# Nanobody design against a MerR family regulator

The target is a MerR family transcriptional regulator from Bacillota, possibly a single domain of the full protein. The binding site is mostly helical, with a nonpolar patch bordered by charged side chains.

Target sequence: MTAQYSIGEFAKLTGLSTYTLRYYEKEKLITPARDNHERRFYTEHDIKWVGFLLYLKGTGMSMNEIKQYVKLRAQGDETIPARRELLNQVQARCVAQIEEMKMKM

Starting nanobody (VHH): QLQLQESGPGLVKPSETLSLTCTVSGGSVIRPLIYWGWIRQPPGKGLEWIGHILNGRATSYEPSLENRVTISVDTSKNQFSLKLSSVTAADTAVYYCARTNFMDSIDHRGQGTLVTVSS

Computed backbone of the complex, before any changes:
């Protein structure tokens, strides 16, 4: 049996504002279920999913790149190489930005 | 620096409740997306995950232990705890408290404490 969280509880668990969670839903980055009264609820799976999205953001992915990654993932395992390549490109960009900053110091 | 320290009795009688506390220093036990959990290593065996708690509320337990396990947080003492009821000799192990992330990767662990269930 899976615990169910309101948007307010979920915001506390993930460290995001309710504004950000509604934005993520609008952008189809998360898709919370609805109860019998059409109220959003979130689960443990959603917590782990948001953790992953915030991890991707922390790697330097733009919101558009995160949306691209999520879209590829939704297409199934056949897109794993493309998702890997996107992560590699983002990592290379972060390394290049770090080297550029060191040169300006 | 974050440190985790287990405490509790090293000897528990069969059928009783094993009770351990982990004291967290150098960081808050209430943090978004940071899990606080318990693992154990029975003699001669590998590590076994027991369960964890997120933000003092969201718990998840190993299914085979679920009916006997409670993990909770005491924010005033910055501690989290394990209670394992109805113990048997099979529950003899070194118990570790740990911090993990959303990918179940352990980034900090206590030294471990041996708990023996003796009949």
């Amino acid at each position: 049996m899976t615990a169910q969280y309101s948007i307010g509880e979920f915001a506390k668990l993930t460290g995001l504002s309710t504004y950000t969670l509604r934005y993520y839903e609008k952008e189809k980055l998360i898709t919370p279920a609805r109860d019998n009264h059409e109220r959003r609820f979130y689960t443990e799976h959603d917590i782990k999913w948001v953790g992953f999205l915030l991890y991707l953001k922390g790697t330097g992915m733009s919101m558009n790149e995160i949306k691209q990654y999520v879209k590829l993932r939704a297409q199934g395992d056949e897109t794993i190489p493309a998702r890997r390549e996107l992560l590699n490109q983002v990592q290379a960009r972060c390394v290049a930005q770090i080297e550029e900053m060191k040169m300006k110091m | 620096q974050l440190q985790l320290q287990e405490s509790g009795p090293g000897l528990v009688k069969p059928s009783e409740t094993l009770s351990l506390t982990c004291t967290v220093s150098g960081g808050s036990v209430i943090r978004p997306l940071i899990y606080w959990g318990w693992i154990r290593q029975p003699p001669g065996k590998g590590l076994e995950w027991i369960g964890h708690i997120l933000n003092g509320r969201a718990t998840s337990y190993e299914p085979s232990l679920e009916n006997r396990v409670t993990i909770s947080v005491d924010t005033s003492k910055n501690q989290f705890s394990l209670k394992l009821s109805s113990v048997t000799a099979a529950d003899t192990a070194v118990y570790y408290c740990a911090r993990t992330n959303f990918m179940d990767s352990i980034d900090h662990r206590g030294q471990g404490t041996l708990v023996t269930v003796s009949s």

None of these binders was made or assayed, and all structures and binding effects are predictions. Numbering runs sequentially along each chain and follows no antibody scheme.

In the starting model, the binder's CDR1 lies against target L13, T14, G15 and G51 and reaches E44. CDR2 covers target Y5, E9, K12, L13 and I47, while CDR3 meets target K48, G51, F52 and Y55. Each round mutates the working design, meaning the best binder so far.

## Round 1: L33F

With L33F in CDR1, the nanobody is predicted to bind more weakly. Binder L33 makes a backbone-to-backbone hydrogen bond with target L13 and rests against target T14 and G51. The ring may fit this spot less well, but the mutant's pose is too uncertain to tell. L33 stays.

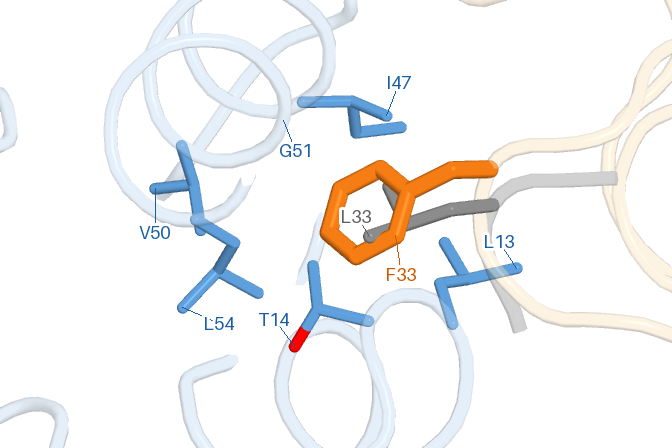
L33F beside target L13, T14, I47 and G51, with the old side chain gray, the new one orange and target residues blue. Only one of the repeated predictions is pictured each time, with dashes for its possible hydrogen bonds; the text follows the consensus of the predictions, so the two can differ.

## Round 2: P32M and F102W

Pairing P32M in CDR1 with F102W in CDR3 makes the modelled interaction much weaker. Binder P32 sits against target T14 and G15, and binder F102 covers target G51, F52 and Y55. Losing proline could loosen CDR1, and tryptophan needs more room, but the mutant has no reliable pose and the effects cannot be separated. The pair is dropped.

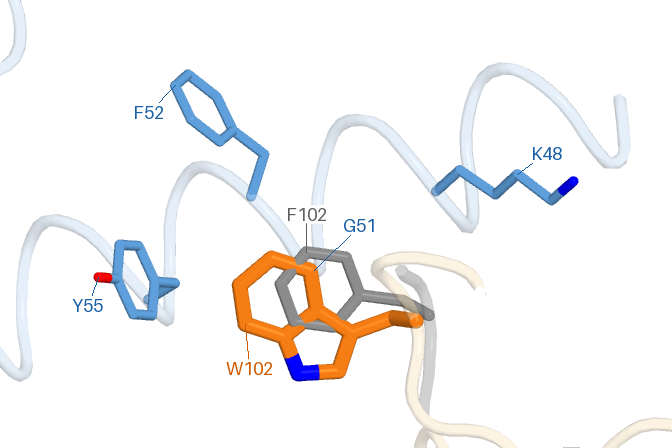
F102W with target K48, G51, F52 and Y55.

## Round 3: L33D

The L33D mutant is predicted to bind much more weakly and is discarded. Its placement is uncertain, but aspartate would bring a charge to where leucine meets target T14 and G51. Shielding a carboxylate from water without a compensating partner is generally costly, which may explain the drop.

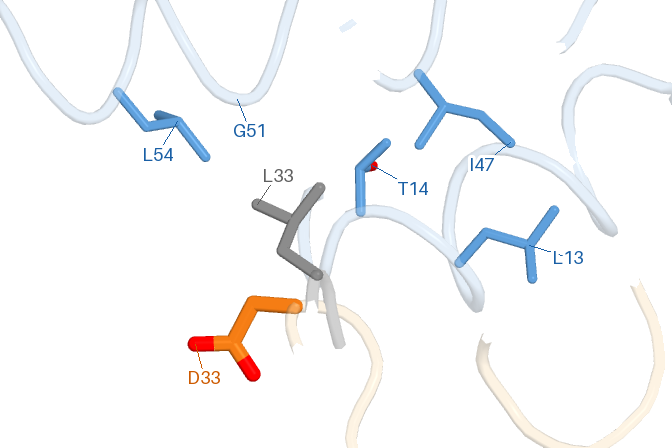
L33D laid onto the earlier design's pose, near target L13, T14, I47 and G51.

## Round 4: A58F and F102S

When A58F in CDR2 accompanies F102S, the modelled interaction gets weaker. The small binder A58 tucks against target Y5 and L13, where a ring might be crowded. Serine at binder position 102 gives up the broad surface facing target G51, F52 and Y55. Either could be responsible, and the new contacts cannot be trusted. Neither mutation is kept.

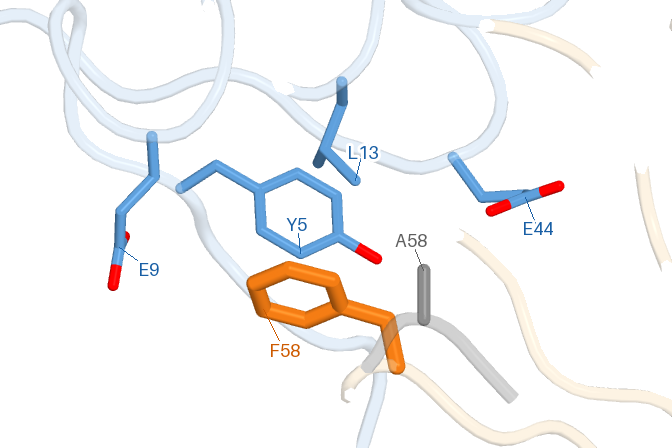
A58F with target Y5, E9, L13 and E44.

## Round 5: L33T

L33T gives a much weaker modelled interaction, so leucine remains. Threonine is shorter, more polar and branched next to the backbone. It probably cannot reproduce leucine's fit against target T14 and G51, although no dependable pose is available to confirm this.

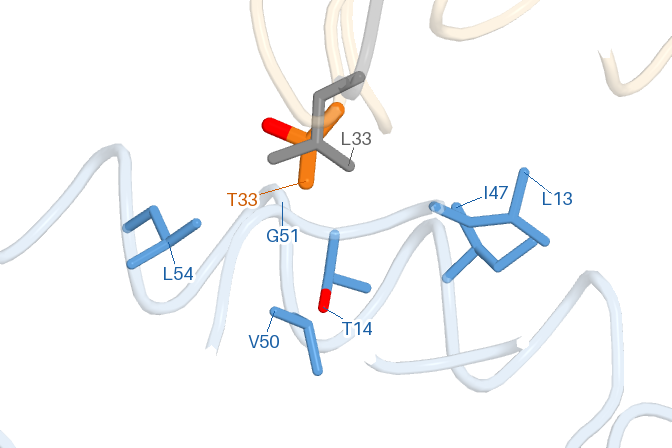
L33T among target L13, T14, I47 and G51.

## Round 6: F102L

Carrying F102L alone, the binder is predicted to bind more weakly. Leucine is still hydrophobic but lacks the flat ring that lies against target G51, F52 and Y55. The mutant's geometry is unresolved, yet the result suggests that size or aromatic character matters here. The starting sequence is still the working design.

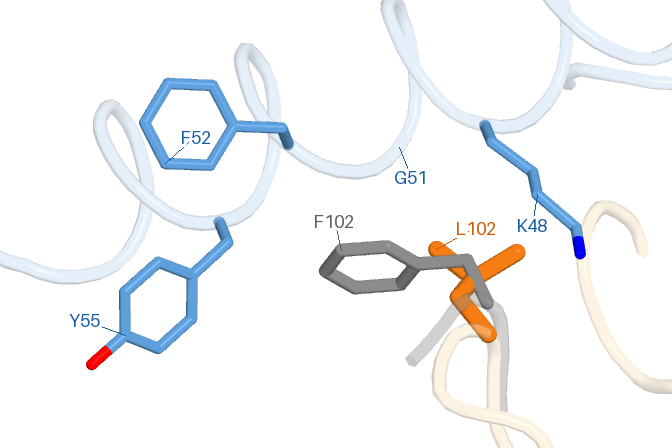
F102L facing target K48, G51, F52 and Y55.

## Round 7: Y35F

Y35F in CDR1 is predicted to bind more tightly and becomes the working design. Removing the hydroxyl ends a hydrogen bond to target E44, and the ring now lies against target E44 and K48. Binder H52 takes over as a hydrogen-bond partner for that glutamate, and binder F102 gains contact with target K48. The exchange probably pays because packing improves while the carboxylate keeps a partner.

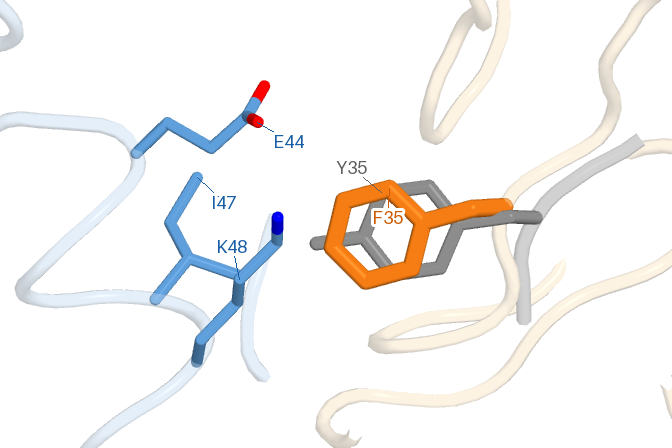
Y35F next to target E44, I47 and K48.

## Round 8: L33F

On the Y35F background, L33F again makes the modelled interaction weaker and is not kept. The ring retains leucine's contacts with target T14, I47 and G51 and also reaches target V50 and L54. In CDR2, binder N55 and R57 gain contacts with target L13.

However, binder residue 33 loses its backbone hydrogen bond to target L13, and binder P32 comes away from target T14 and G15. The larger side chain seems to displace CDR1, at a cost the extra packing does not repay.

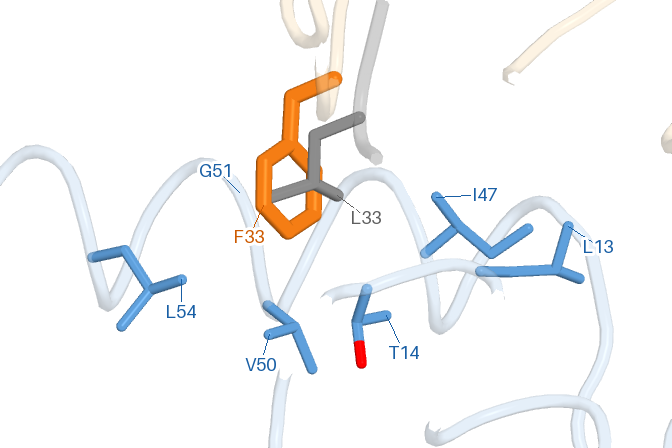
L33F with target L13, T14, I47, V50, G51 and L54.

## Round 9: N55M and F102W

With N55M in CDR2 and F102W in CDR3, the modelled interaction gets stronger, and both mutations enter the working design. Methionine lies against target L13, as asparagine does just before this change. Tryptophan inherits phenylalanine's contacts with target K48, G51, F52 and Y55. The larger side chains may cover the same partners more fully, but this round cannot divide the credit.

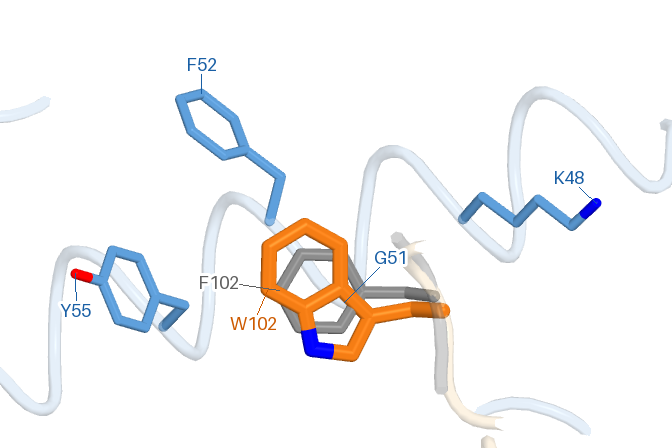
F102W against target K48, G51, F52 and Y55.

## Round 10: H52Y and D104S

The combination of H52Y in CDR2 and D104S in CDR3 is predicted to bind more weakly and is set aside. Tyrosine keeps histidine's hydrogen bond to target E44, adds one to target K48 and shifts its packing to that lysine. Binder S60 also gains a hydrogen bond to target E44.

Meanwhile, the salt bridge from binder position 104 to target K48 becomes a hydrogen bond, and binder F35 moves from target E44 and K48 to I47. The lost charge pair or the shifted ring may outweigh the new bonds.

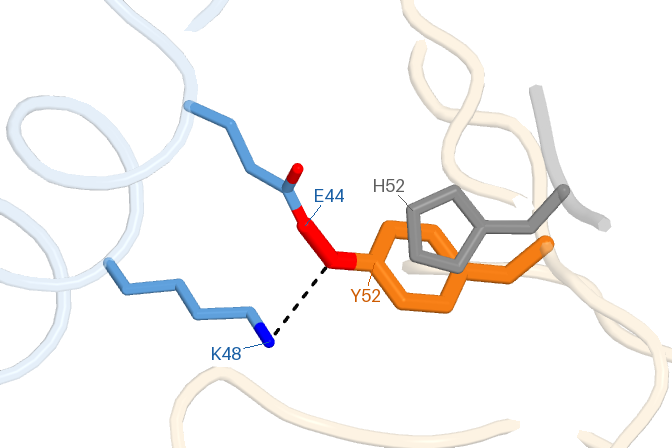
H52Y alongside target E44 and K48.

## Round 11: M55N

The reversion M55N weakens the modelled interaction, so the working design keeps methionine. Binder M55 rests on target L13, whereas asparagine only grazes target K12 and L13. Methionine therefore contributes in this background, probably through nonpolar contact with the leucine.

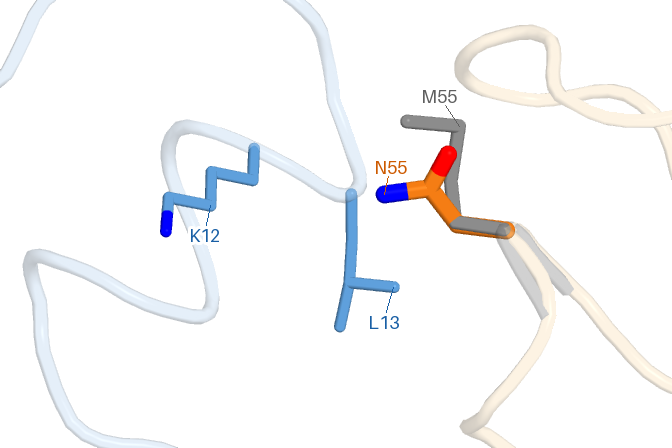
M55N near target K12 and L13.

## Round 12: M55N and R57F

When M55N comes with R57F, also in CDR2, the nanobody is predicted to bind more tightly. Both mutations are carried forward. Binder R57, salt-bridged to target E9 at the start, hardly reaches it by this stage. Phenylalanine instead settles against target Y5, E9 and L13, while binder N55 hydrogen-bonds to the backbone of target K12.

Because M55N alone is unfavorable, the gain points to R57F. The ring plausibly takes over the job of covering target L13, leaving asparagine to serve as a polar contact.

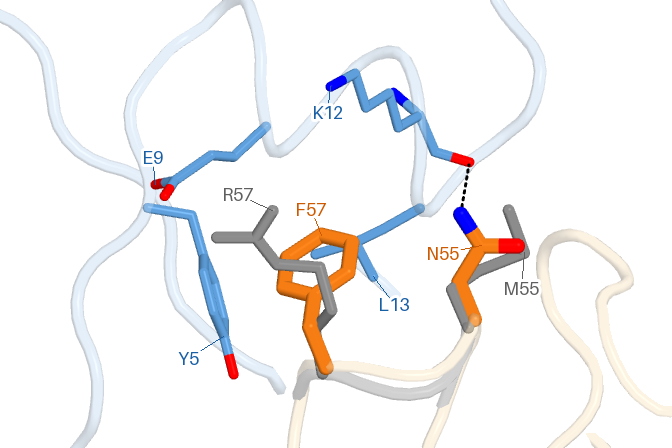
R57F and M55N with target Y5, E9, K12 and L13.

## Round 13: P32S and D104E

P32S and D104E together give a weaker modelled interaction, and neither is retained. Serine keeps proline's contact with target T14 but loses target G15. Glutamate preserves the salt bridge to target K48 and lies along that side chain, while binder W102 loses touch with it. A looser CDR1 or rearranged packing around the lysine could account for the result.

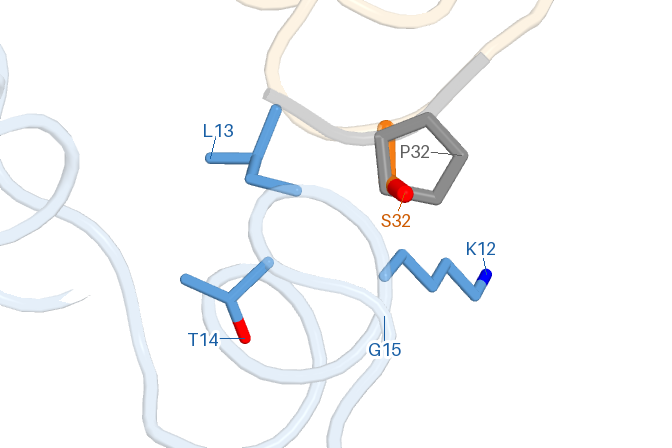
P32S beside target K12, L13, T14 and G15.

## Round 14: L33Y and L54F

A binder with L33Y in CDR1 and L54F in CDR2 is predicted to bind much more weakly. In the working design, both leucines contact target L13 and I47. Two aromatic rings may overfill this shared space, though the mutant cannot be placed with any certainty. Both leucines stay.

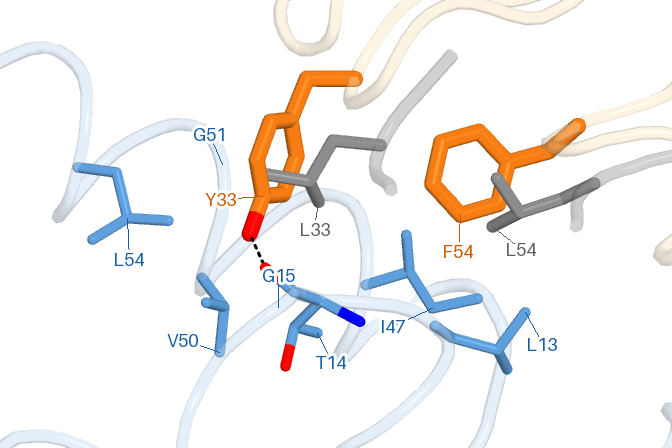
Binder L33Y and L54F with target L13, T14, I47 and G51.

## Round 15: L54I and S60R

Predicted binding is about the same after L54I and S60R in CDR2, and the working design stands. Isoleucine keeps contact with target L13 but loses target I47. Where serine only brushes target E44, arginine lies against it and forms a salt bridge, but also approaches the positive charge of target K48. Binder F57 picks up contact with target K12. These gains and losses may roughly cancel.

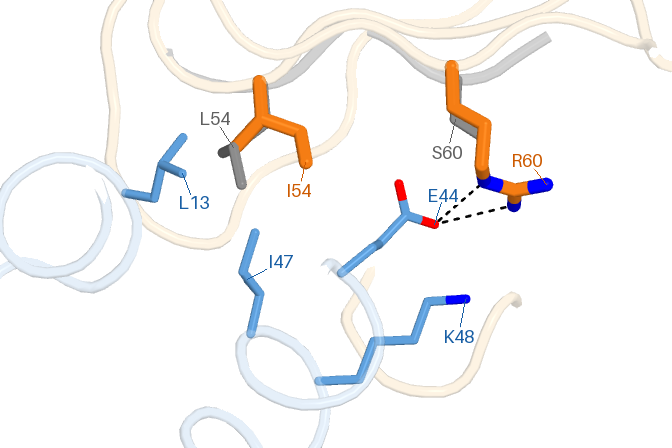
L54I and S60R near target L13, E44, I47 and K48.

## Round 16: H52M and D104E

With H52M and D104E, the modelled interaction gets much weaker, and the pair is rejected. Methionine cannot replace the hydrogen bond from binder H52 to target E44. Glutamate keeps the charge facing target K48 but lengthens the side chain. Leaving target E44 without its partner is a plausible cause, but the pose is unreliable and neither mutation is tested alone.

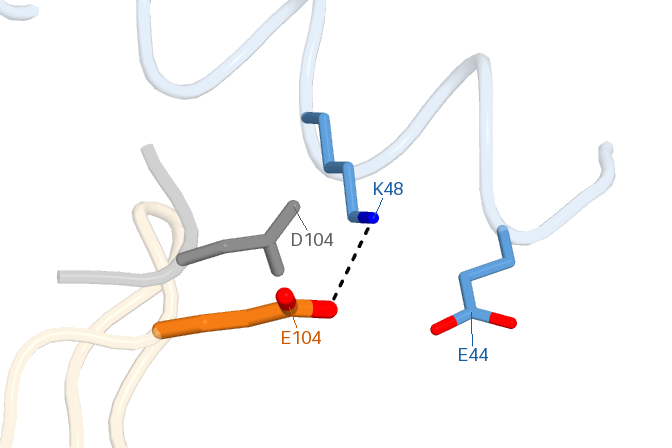
D104E with target E44 and K48.

## Round 17: S60A and D104G

The S60A and D104G double mutant is predicted to bind more weakly and is not adopted. Binder position 60 makes only marginal contact with target E44 as either serine or alanine. Glycine at binder position 104 loses the salt bridge to target K48 and finds no lasting contact in its place, making it the likelier cause.

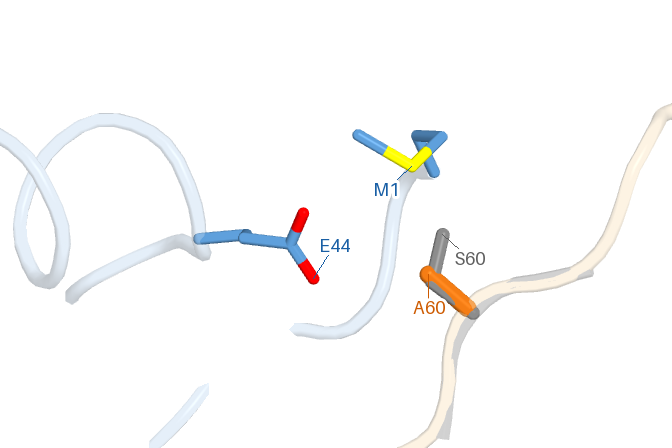
S60A with target M1 and E44.

## The final design

The best design overall is the one from round 12. It differs from the start by Y35F, R57F and F102W and is predicted to bind much more tightly. Confidence in its modelled interface is moderate.

Final sequence: QLQLQESGPGLVKPSETLSLTCTVSGGSVIRPLIFWGWIRQPPGKGLEWIGHILNGFATSYEPSLENRVTISVDTSKNQFSLKLSSVTAADTAVYYCARTNWMDSIDHRGQGTLVTVSS

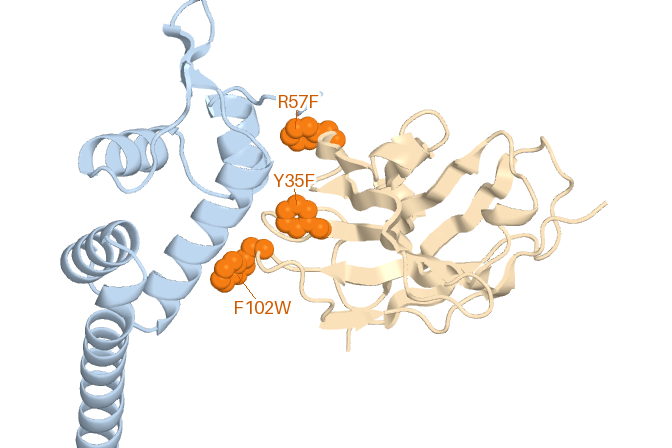
The final complex, with the target pale blue, the binder pale orange and side chains that differ from the start as orange spheres.

## What this target wants from a binder

In CDR1, the predictions favor leucine at binder position 33, fitted against target T14, I47 and G51 with its backbone bonded to target L13. Binder P32, L54 and A58 complete the nearby nonpolar surface, although they are only ever mutated alongside another position.

Aromatic side chains are favored around this core. Binder F35 lies on target E44 and K48, and binder F57 covers target Y5, E9 and L13. Binder position 102 suits a ring over target G51, F52 and Y55, though tryptophan's advantage over phenylalanine is not isolated. Binder position 55 should be judged with its neighbors: methionine beats asparagine beside R57, while asparagine makes a backbone contact beside F57.

At the charged edge, the best model pairs binder H52 with target E44 through a hydrogen bond, and binder D104 with target K48 through a salt bridge. Every variant that alters either binder residue is predicted to bind more weakly, though all are double mutants.

The predictions argue against aromatic, polar or charged replacements at binder position 33, smaller nonaromatic residues at 102, and added contacts that come at the expense of the CDR1 backbone hydrogen bond.